# Reading a nanobody interface with a DUF2726 protein

The target is a DUF2726 domain-containing protein from Alphaproteobacteria, possibly shown as just one of its domains.

Target sequence: MNKSETRVFAALERAVSEESPRWRVMAQVSLGEILASPNEEAYRAINSKRVDFLLIDEAGMPLHAIEYQGAGHHQGSAAARDAVKREALRRAEIGYIEVMPGDTPSELKGLITKLVAKQKNGSILPA

Starting nanobody (VHH) sequence: DVQLVESGGGLVQPGGSLRLSCAASESILRGYLMAWYRQGPGEQRELVAVINSSGNTNYADSVKGRFTISRDNAKNMVYLLMSNLRPEDTAVYYCNRVGYRPWGQGTQVTVSS

In silico complex, binder last:
Amino acid sequence: MNKSETRVFAALERAVSEESPRWRVMAQVSLGEILASPNEEAYRAINSKRVDFLLIDEAGMPLHAIEYQGAGHHQGSAAARDAVKREALRRAEIGYIEVMPGDTPSELKGLITKLVAKQKNGSILPA
Amino acid sequence: DVQLVESGGGLVQPGGSLRLSCAASESILRGYLMAWYRQGPGEQRELVAVINSSGNTNYADSVKGRFTISRDNAKNMVYLLMSNLRPEDTAVYYCNRVGYRPWGQGTQVTVSS
């Protein structure tokens, strides 16, 4: 992780500890680690794709992927790759959330509070 | 079918240590995000430790500094080293991949004086 991502990770960990202490946050998670694949070839195709952070609920279900969006992120192949990640996560019913360089720890805590409230109103099903 | 077999539980005194083991039946699980969970009497199952394929970890606050999750991908094994055990750690412990619903039988850990 770069310096900015490390700062965001620490803020997310703190926010989760405060707002939903039974949730977990993981860094640098490949899609192959959390998505079902119909075969080994499909697994290998998605295992090179990563999300910066993953929120996992108290029951052990992946809830939301969080991406840190640096300057120029939406250029060329980066934008196309983000679309592939978003669709794969959407199909798996995992949220896709973008955070920006200017987001403060307080704003990240507010994000977690919102996600916790939203989760209590929904159900979690196996993949 | 994938099966996960937990072992290493037992009765220990407070302050004691145990090492739990989780054997997976299939190699396809080597690349998955793996976790240890526990369910105490009358409680909901909770995630206590998680490890990804690269060895990055995260822990519940209640076990941080006392429990260590590790994995051996070549042997298709996941471990939980539990130290300085407390009565509140009493539970059935389960190993599973994150996001997978079928559970093994688990292994009982009882911390009692």

The site spans a target strand carrying R24, V25 and M26, neighbouring helical residues including E13 and E33, and a loop around G60. Numbering runs sequentially along each chain, without an antibody scheme. Every structure and binding change here comes from computation, and none is measured. Each candidate makes substitutions in the current lead, the best nanobody so far, and is compared with it.

## 1. Positions 28 and 50

The first candidate changes I to V at position 28 in CDR1 and V to Q at position 50 in CDR2. I28 has no steady target contact, while V50 rests against the target's R24 and M26. Is this a weaker or stronger partner?

Much weaker, the prediction says, and the starting design stays. No reliable pose emerges. A longer, polar glutamine may suit that spot poorly, but the paired substitutions prevent assigning blame.

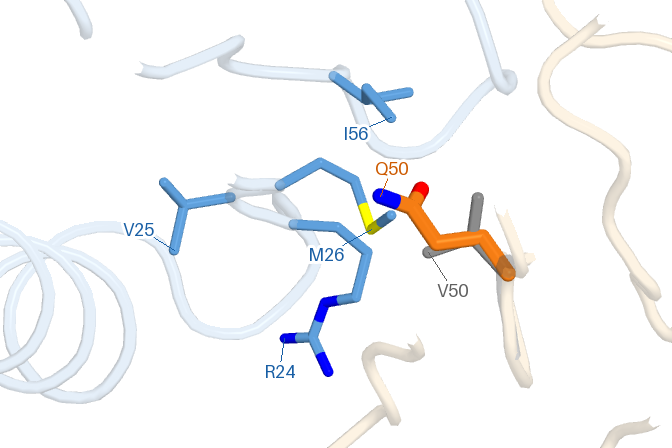
V to Q at position 50, laid onto the earlier pose near target R24, M26 and I56, with the old side chain gray, the new orange and target residues blue. In every panel, a dashed line is a polar contact in that particular model; only those that persist from model to model count as bonds in the text.

## 2. Position 99

In CDR3, G99 makes a backbone-to-backbone hydrogen bond with target G60. In which direction does G to R at position 99 push binding?

Upward, as modelled, and this becomes the current lead. Arginine keeps the bond and lies against target M61 and P62, although binder V98 loses target I56. The long side chain probably covers surface that glycine leaves bare.

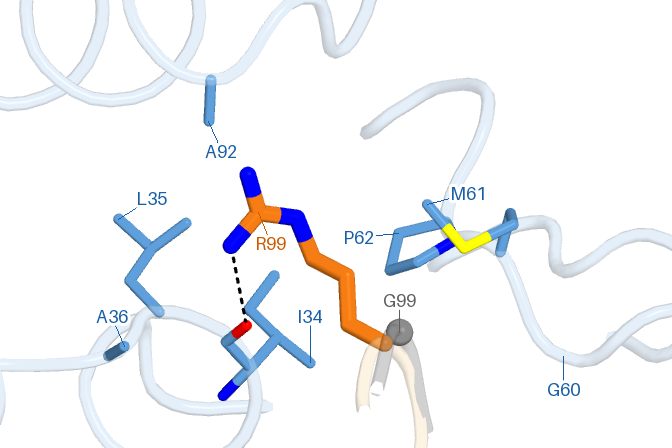
G to R at position 99, with target G60, M61, P62 and A92.

## 3. Position 58

N58 in CDR2 hydrogen-bonds to target E13 and the backbone of V25, and also nestles against V25. What does N to L at position 58 do to binding?

It severely impairs predicted binding, so the lead stands. Leucine meets target R24, M26 and I56 instead, and framework contacts shift. Its side chain cannot hydrogen-bond, and the new hydrophobic contact apparently fails to replace that polar anchor.

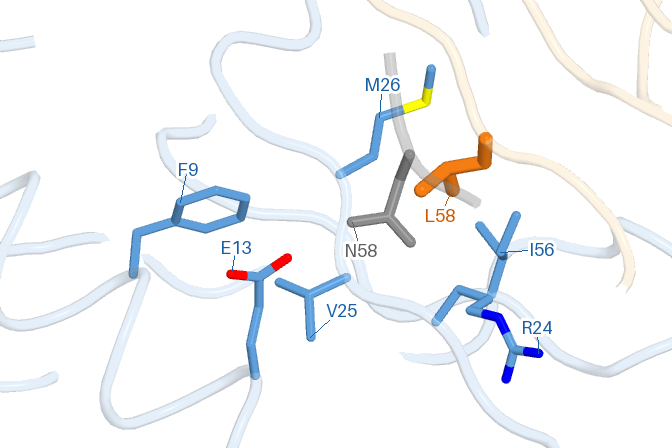
N to L at position 58, with target E13, R24, V25, M26 and I56.

## 4. Position 59

Y59 in CDR2 hydrogen-bonds through its backbone to target R24. Does Y to I at position 59 make a weaker or stronger partner?

Far weaker, by prediction, and it is dropped. Isoleucine only grazes R24, and binder Y37 and L47 lose their target contacts. Since the missing bond belongs to the backbone, tyrosine probably helps indirectly, by holding this stretch in position.

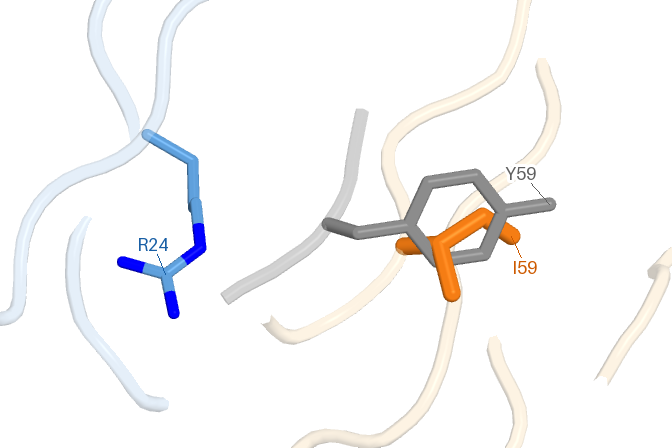
Y to I at position 59, beside target R24.

## 5. Positions 52 and 58

Here CDR2 takes N to L at position 52 and N to L at position 58. N52 touches target M26 and E33 and bonds to the Q28 backbone, while N58 bonds to E13 and V25. Which way does binding move?

Sharply downward in the model, and neither is kept. Both leucines touch target M26, but the asparagines' hydrogen bonds vanish. Leucine at 58 is already costly alone, so this says little about position 52.

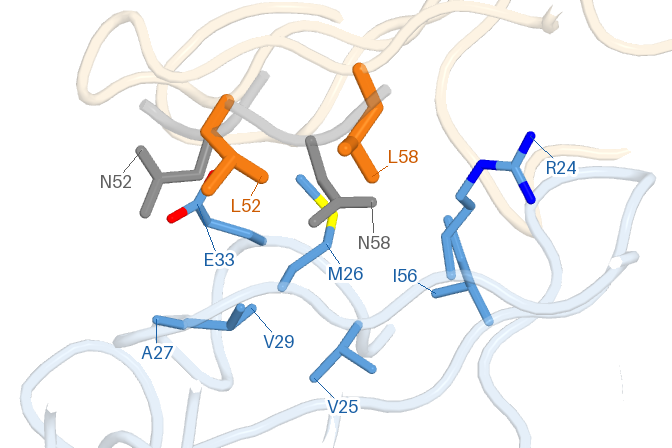
N to L at positions 52 and 58, with target R24, V25, M26 and E33.

## 6. Positions 31 and 52

This candidate combines G to E at position 31 in CDR1 with N to T at position 52. G31 skims target G32, E33 and Y43, and N52 contacts M26, E33 and Q28. What happens to binding?

It is predicted to suffer badly, and the lead holds. Binder E31 bonds to target Y43, but T52 makes only glancing contact, and binder Y32 loses target E33. Either the loss of glycine's flexibility or threonine's branched shape could be responsible.

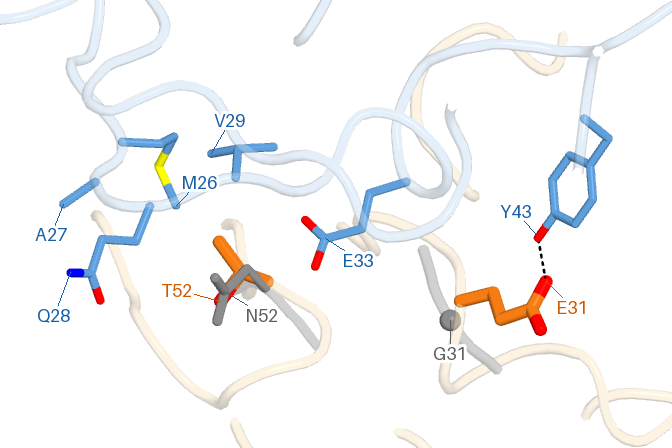
G to E at position 31 and N to T at position 52, with target M26, Q28, E33 and Y43.

## 7. Position 56

N56 in CDR2 merely brushes target M26, A27 and Q28. Does N to D at position 56 give a weaker or stronger partner?

Apparently neither: predicted binding is about the same, and asparagine stays. Aspartate remains at the fringe of target M26 and Q28, where its charge seems to have little to gain or lose.

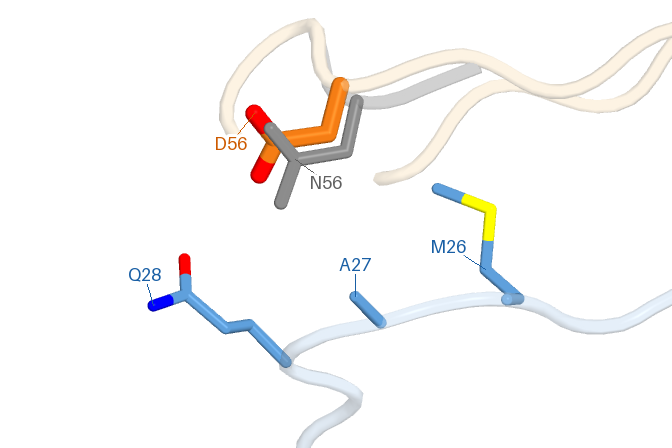
N to D at position 56, near target M26, A27 and Q28.

## 8. Position 98

V98 in CDR3 now leans only on target P62. In which direction does V to I at position 98 push binding?

Upward, the calculation suggests, and I98 joins R99 in the current lead. Isoleucine reaches target I56 and G60 as well as P62. Its extra carbon plausibly fills a hydrophobic gap while preserving valine's branched shape.

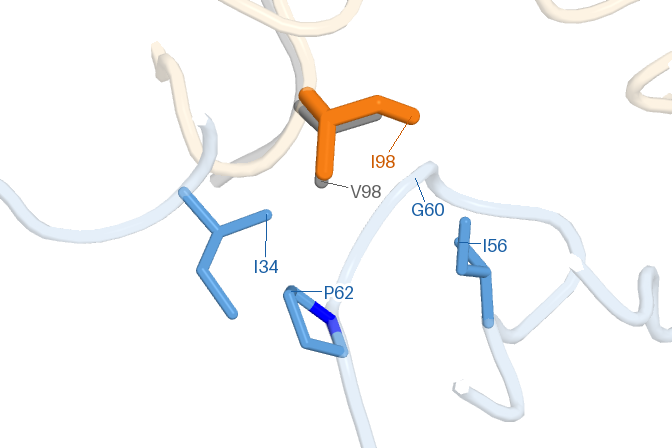
V to I at position 98, with target I56, G60 and P62.

## 9. Position 99

In this lead, R99 keeps its contacts with target G60, M61 and P62 and also hydrogen-bonds to the A92 backbone. What does R to G at position 99 do?

It impairs computed binding, so arginine remains. Only the backbone bond to target G60 survives, which suggests that the side chain still contributes with I98 beside it.

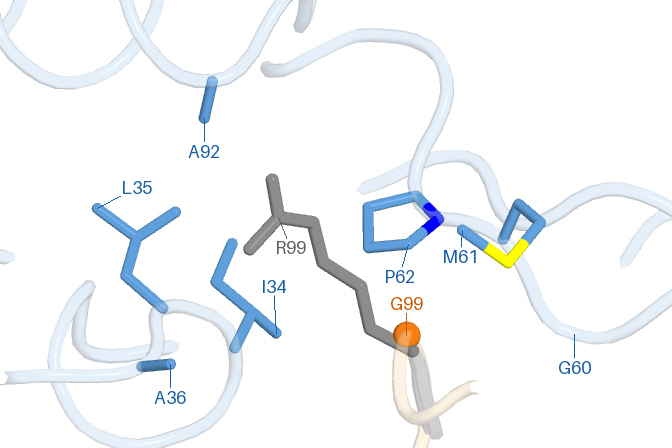
R to G at position 99, with target G60, M61, P62 and A92.

## 10. Position 99

R99 again starts out spanning target G60, M61, P62 and A92. Does R to I at position 99 make a weaker or stronger partner?

Weaker, it appears from the prediction, and the lead is unchanged. Isoleucine retains G60, M61 and P62 but cannot bond to A92. Binder I98 also loses target I56, and binder L33 loses its backbone bond to target E33. Arginine's reach and polar tip probably matter beyond simple bulk.

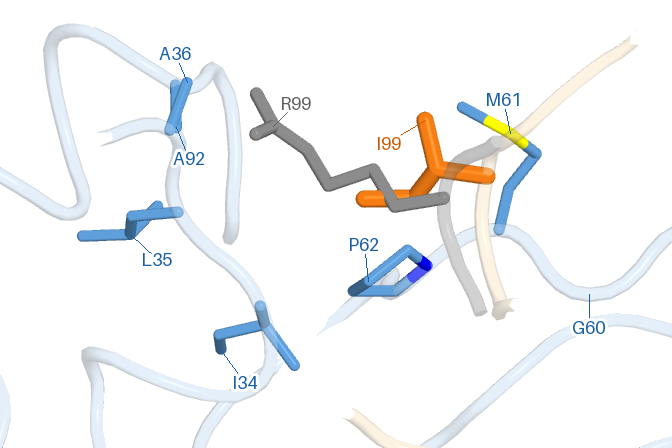
R to I at position 99, with target G60, M61, P62 and A92.

## 11. Position 54

S54 in CDR2 makes only faint contact with target E33. Where does S to R at position 54 push binding?

Nowhere much: the prediction stays put, as does the lead. Arginine forms a salt bridge with target E33 and bonds to the Q28 backbone, but also approaches the positive target R50. Attraction and repulsion may roughly cancel.

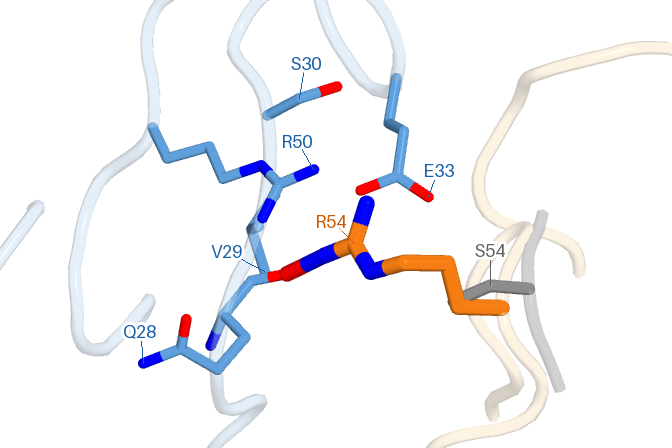
S to R at position 54, with target Q28, E33 and R50.

## 12. Positions 32 and 54

Next come Y to N at position 32 in CDR1 and S to E at position 54. Y32 lies against target E33, which S54 just grazes. What is the effect on binding?

Modelled binding is essentially unchanged, and neither is adopted. N32 largely gives up the contact, while E54 forms a salt bridge with target R50. A loss may offset a gain, or both may matter little.

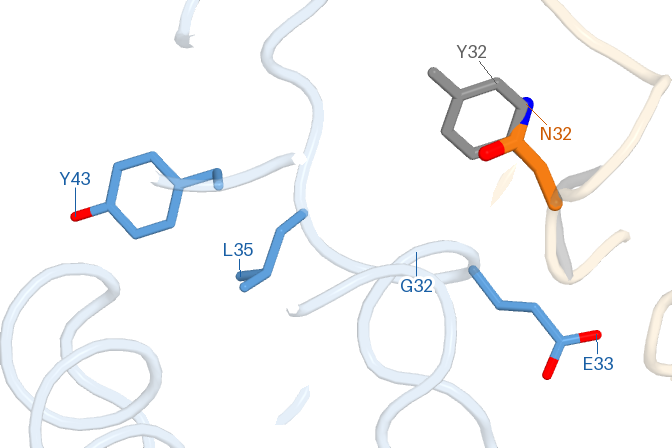
Y to N at position 32, with target G32, E33, L35 and Y43.

## 13. Positions 52 and 54

This candidate pairs N to G at position 52 with S to R at position 54. N52 now touches target M26 and E33 without its Q28 bond, and S54 brushes E33. Is the result a weaker or stronger partner?

Stronger, according to the prediction, and both enter the current lead. G52 hardly meets the target and R54 sits near target R50 with no salt bridge, but binder N56 gains a bond to the target's A27 backbone. Arginine alone is neutral, which points to glycine or the combination. Perhaps removing a side chain lets CDR2 settle.

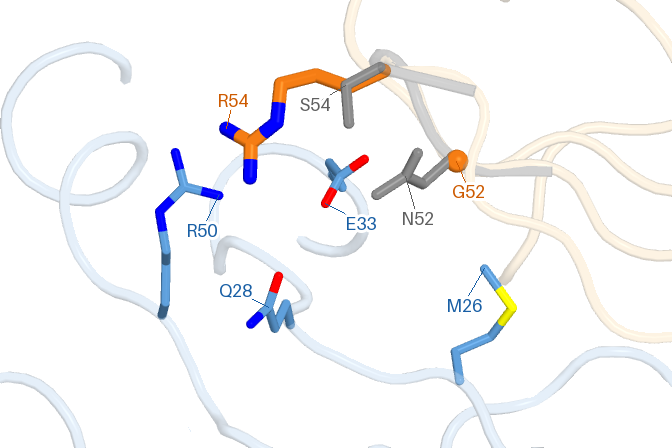
N to G at position 52 and S to R at position 54, with target M26, Q28, E33 and R50.

## 14. Positions 32 and 58

Consider Y to R at position 32 with N to E at position 58. Y32 rests on target E33, and N58 bonds to target E13 and V25. In which direction does binding go?

Downward, as computed, so both are discarded. R32 bonds to the backbone of target G32 and L35. E58 touches target F9 and M26 but loses asparagine's bonds and brings negative charge near E13. That repulsion is a plausible cause, though it is not isolated.

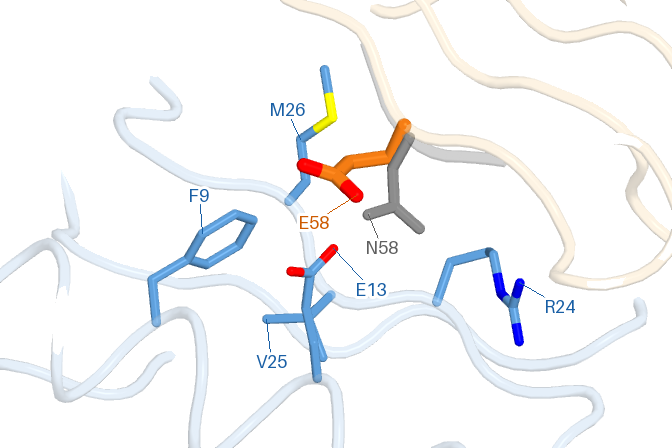
N to E at position 58, with target F9, E13, V25 and M26.

## 15. Positions 33 and 54

Now take L to F at position 33 in CDR1 and R to K at position 54. L33 fits against target V29, E33 and I34 and shares a backbone bond with E33, while R54 lies near target R50. What do these do to binding?

They greatly impair it in the model, and the lead stays. F33 keeps leucine's contacts and adds target M26 and I56, and K54 remains near R50. The contacts do not explain the drop, though the larger ring might crowd the interface.

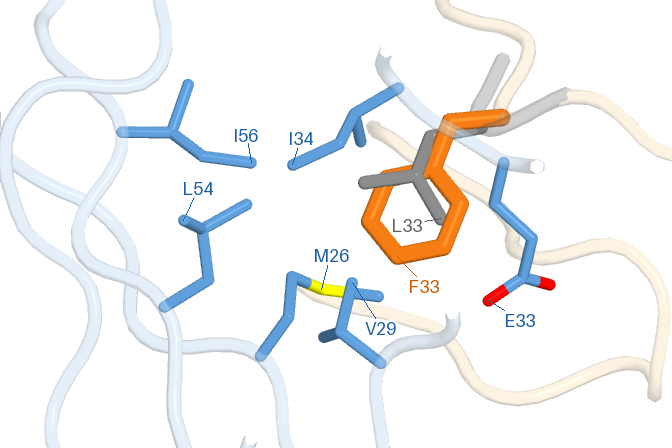
L to F at position 33, with target M26, V29, E33, I34 and I56.

## 16. Position 52

G52 sits at the edge of contact with target M26 and E33. Does G to Y at position 52 yield a weaker or stronger partner?

Far weaker is the prediction, and glycine is retained. The complex cannot be modelled with confidence, so no new contacts can be read. There is probably too little room for an aromatic ring.

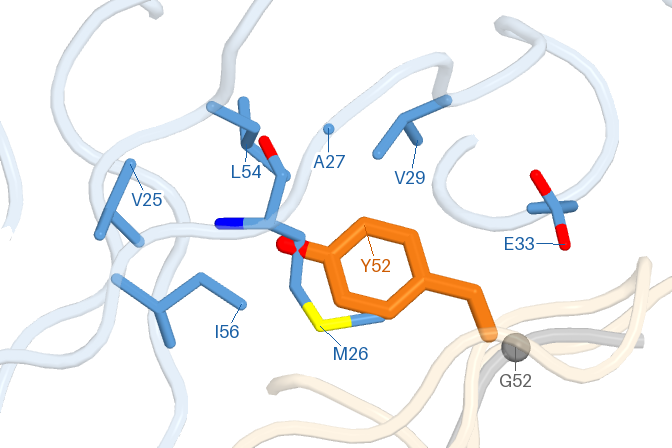
G to Y at position 52, laid onto the earlier pose near target M26, A27, V29 and E33.

## 17. Position 50

Binder V50 still rests against target R24 and M26. Which way does V to A at position 50 push binding?

Downward, by calculation, so valine stays. Alanine loses R24 and scarcely reaches M26. It seems too small to cover the methionine and the hydrocarbon stem of the arginine.

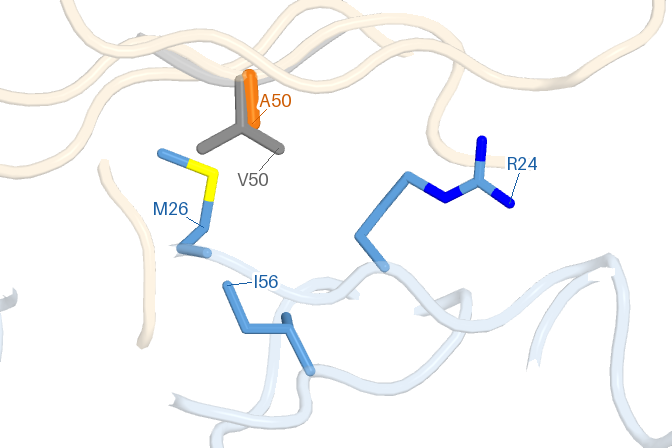
V to A at position 50, with target R24, M26 and I56.

## 18. Positions 54 and 99

This candidate makes R to F at position 54 and R to N at position 99. R54 is near target R50, while R99 engages target G60, M61, P62 and A92. What becomes of binding?

It is expected to weaken, and the lead remains. F54 removes the like-charge pairing but makes little contact. N99 keeps target G60 and P62 and bonds to the I34 backbone, yet loses M61 and A92. Shorter reach would fit the other results at 99, although position 54 may contribute.

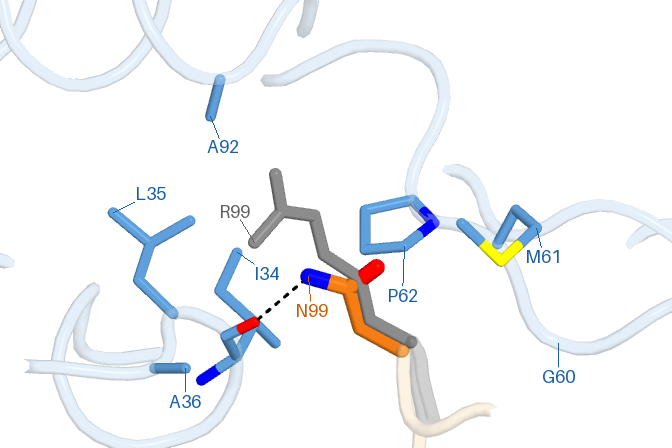
R to N at position 99, with target I34, G60, M61, P62 and A92.

## What this target wants

The best design is candidate 13, carrying G52, R54, I98 and R99. Its modelled interface is confident, and its predicted binding is far better than the starting nanobody's.

Final sequence: DVQLVESGGGLVQPGGSLRLSCAASESILRGYLMAWYRQGPGEQRELVAVIGSRGNTNYADSVKGRFTISRDNAKNMVYLLMSNLRPEDTAVYYCNRIRYRPWGQGTQVTVSS

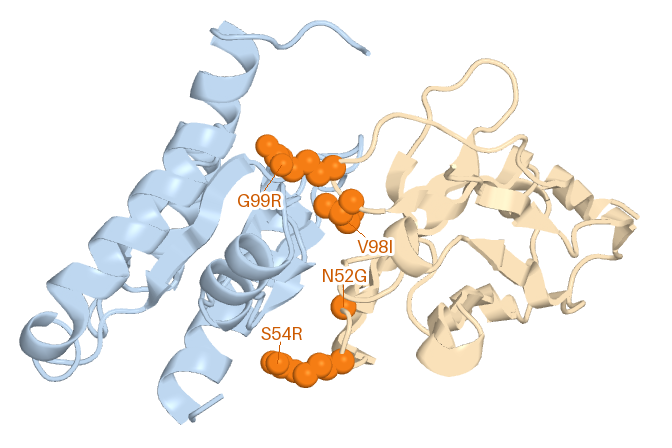
The whole final complex, target pale blue and binder pale orange, with side chains that differ from the start as orange spheres.

In CDR3, the predictions favor hydrophobic isoleucine at 98, against target I56, G60 and P62, and a long, polar-tipped arginine at 99, reaching past M61 to A92. In CDR2, they favor valine at 50 over target R24 and M26, asparagine at 58 to bond with E13 and V25, and tyrosine at 59, whose backbone meets R24. Glycine is preferred at 52, at least alongside R54. Around target E33, binder L33 and S53 keep their hydrogen bonds in the best design, though S53 is untested. Positions 54 and 56 appear more tolerant of charge.

The predictions argue against a ring at 52, alanine at 50, leucine at 58, isoleucine at 59 and shorter residues at 99. Glutamine at 50, glutamate at 58 and phenylalanine at 33 are also suspect, but appear only in pairs. At this site, added contact alone is a poor guide, especially when it costs an existing hydrogen bond.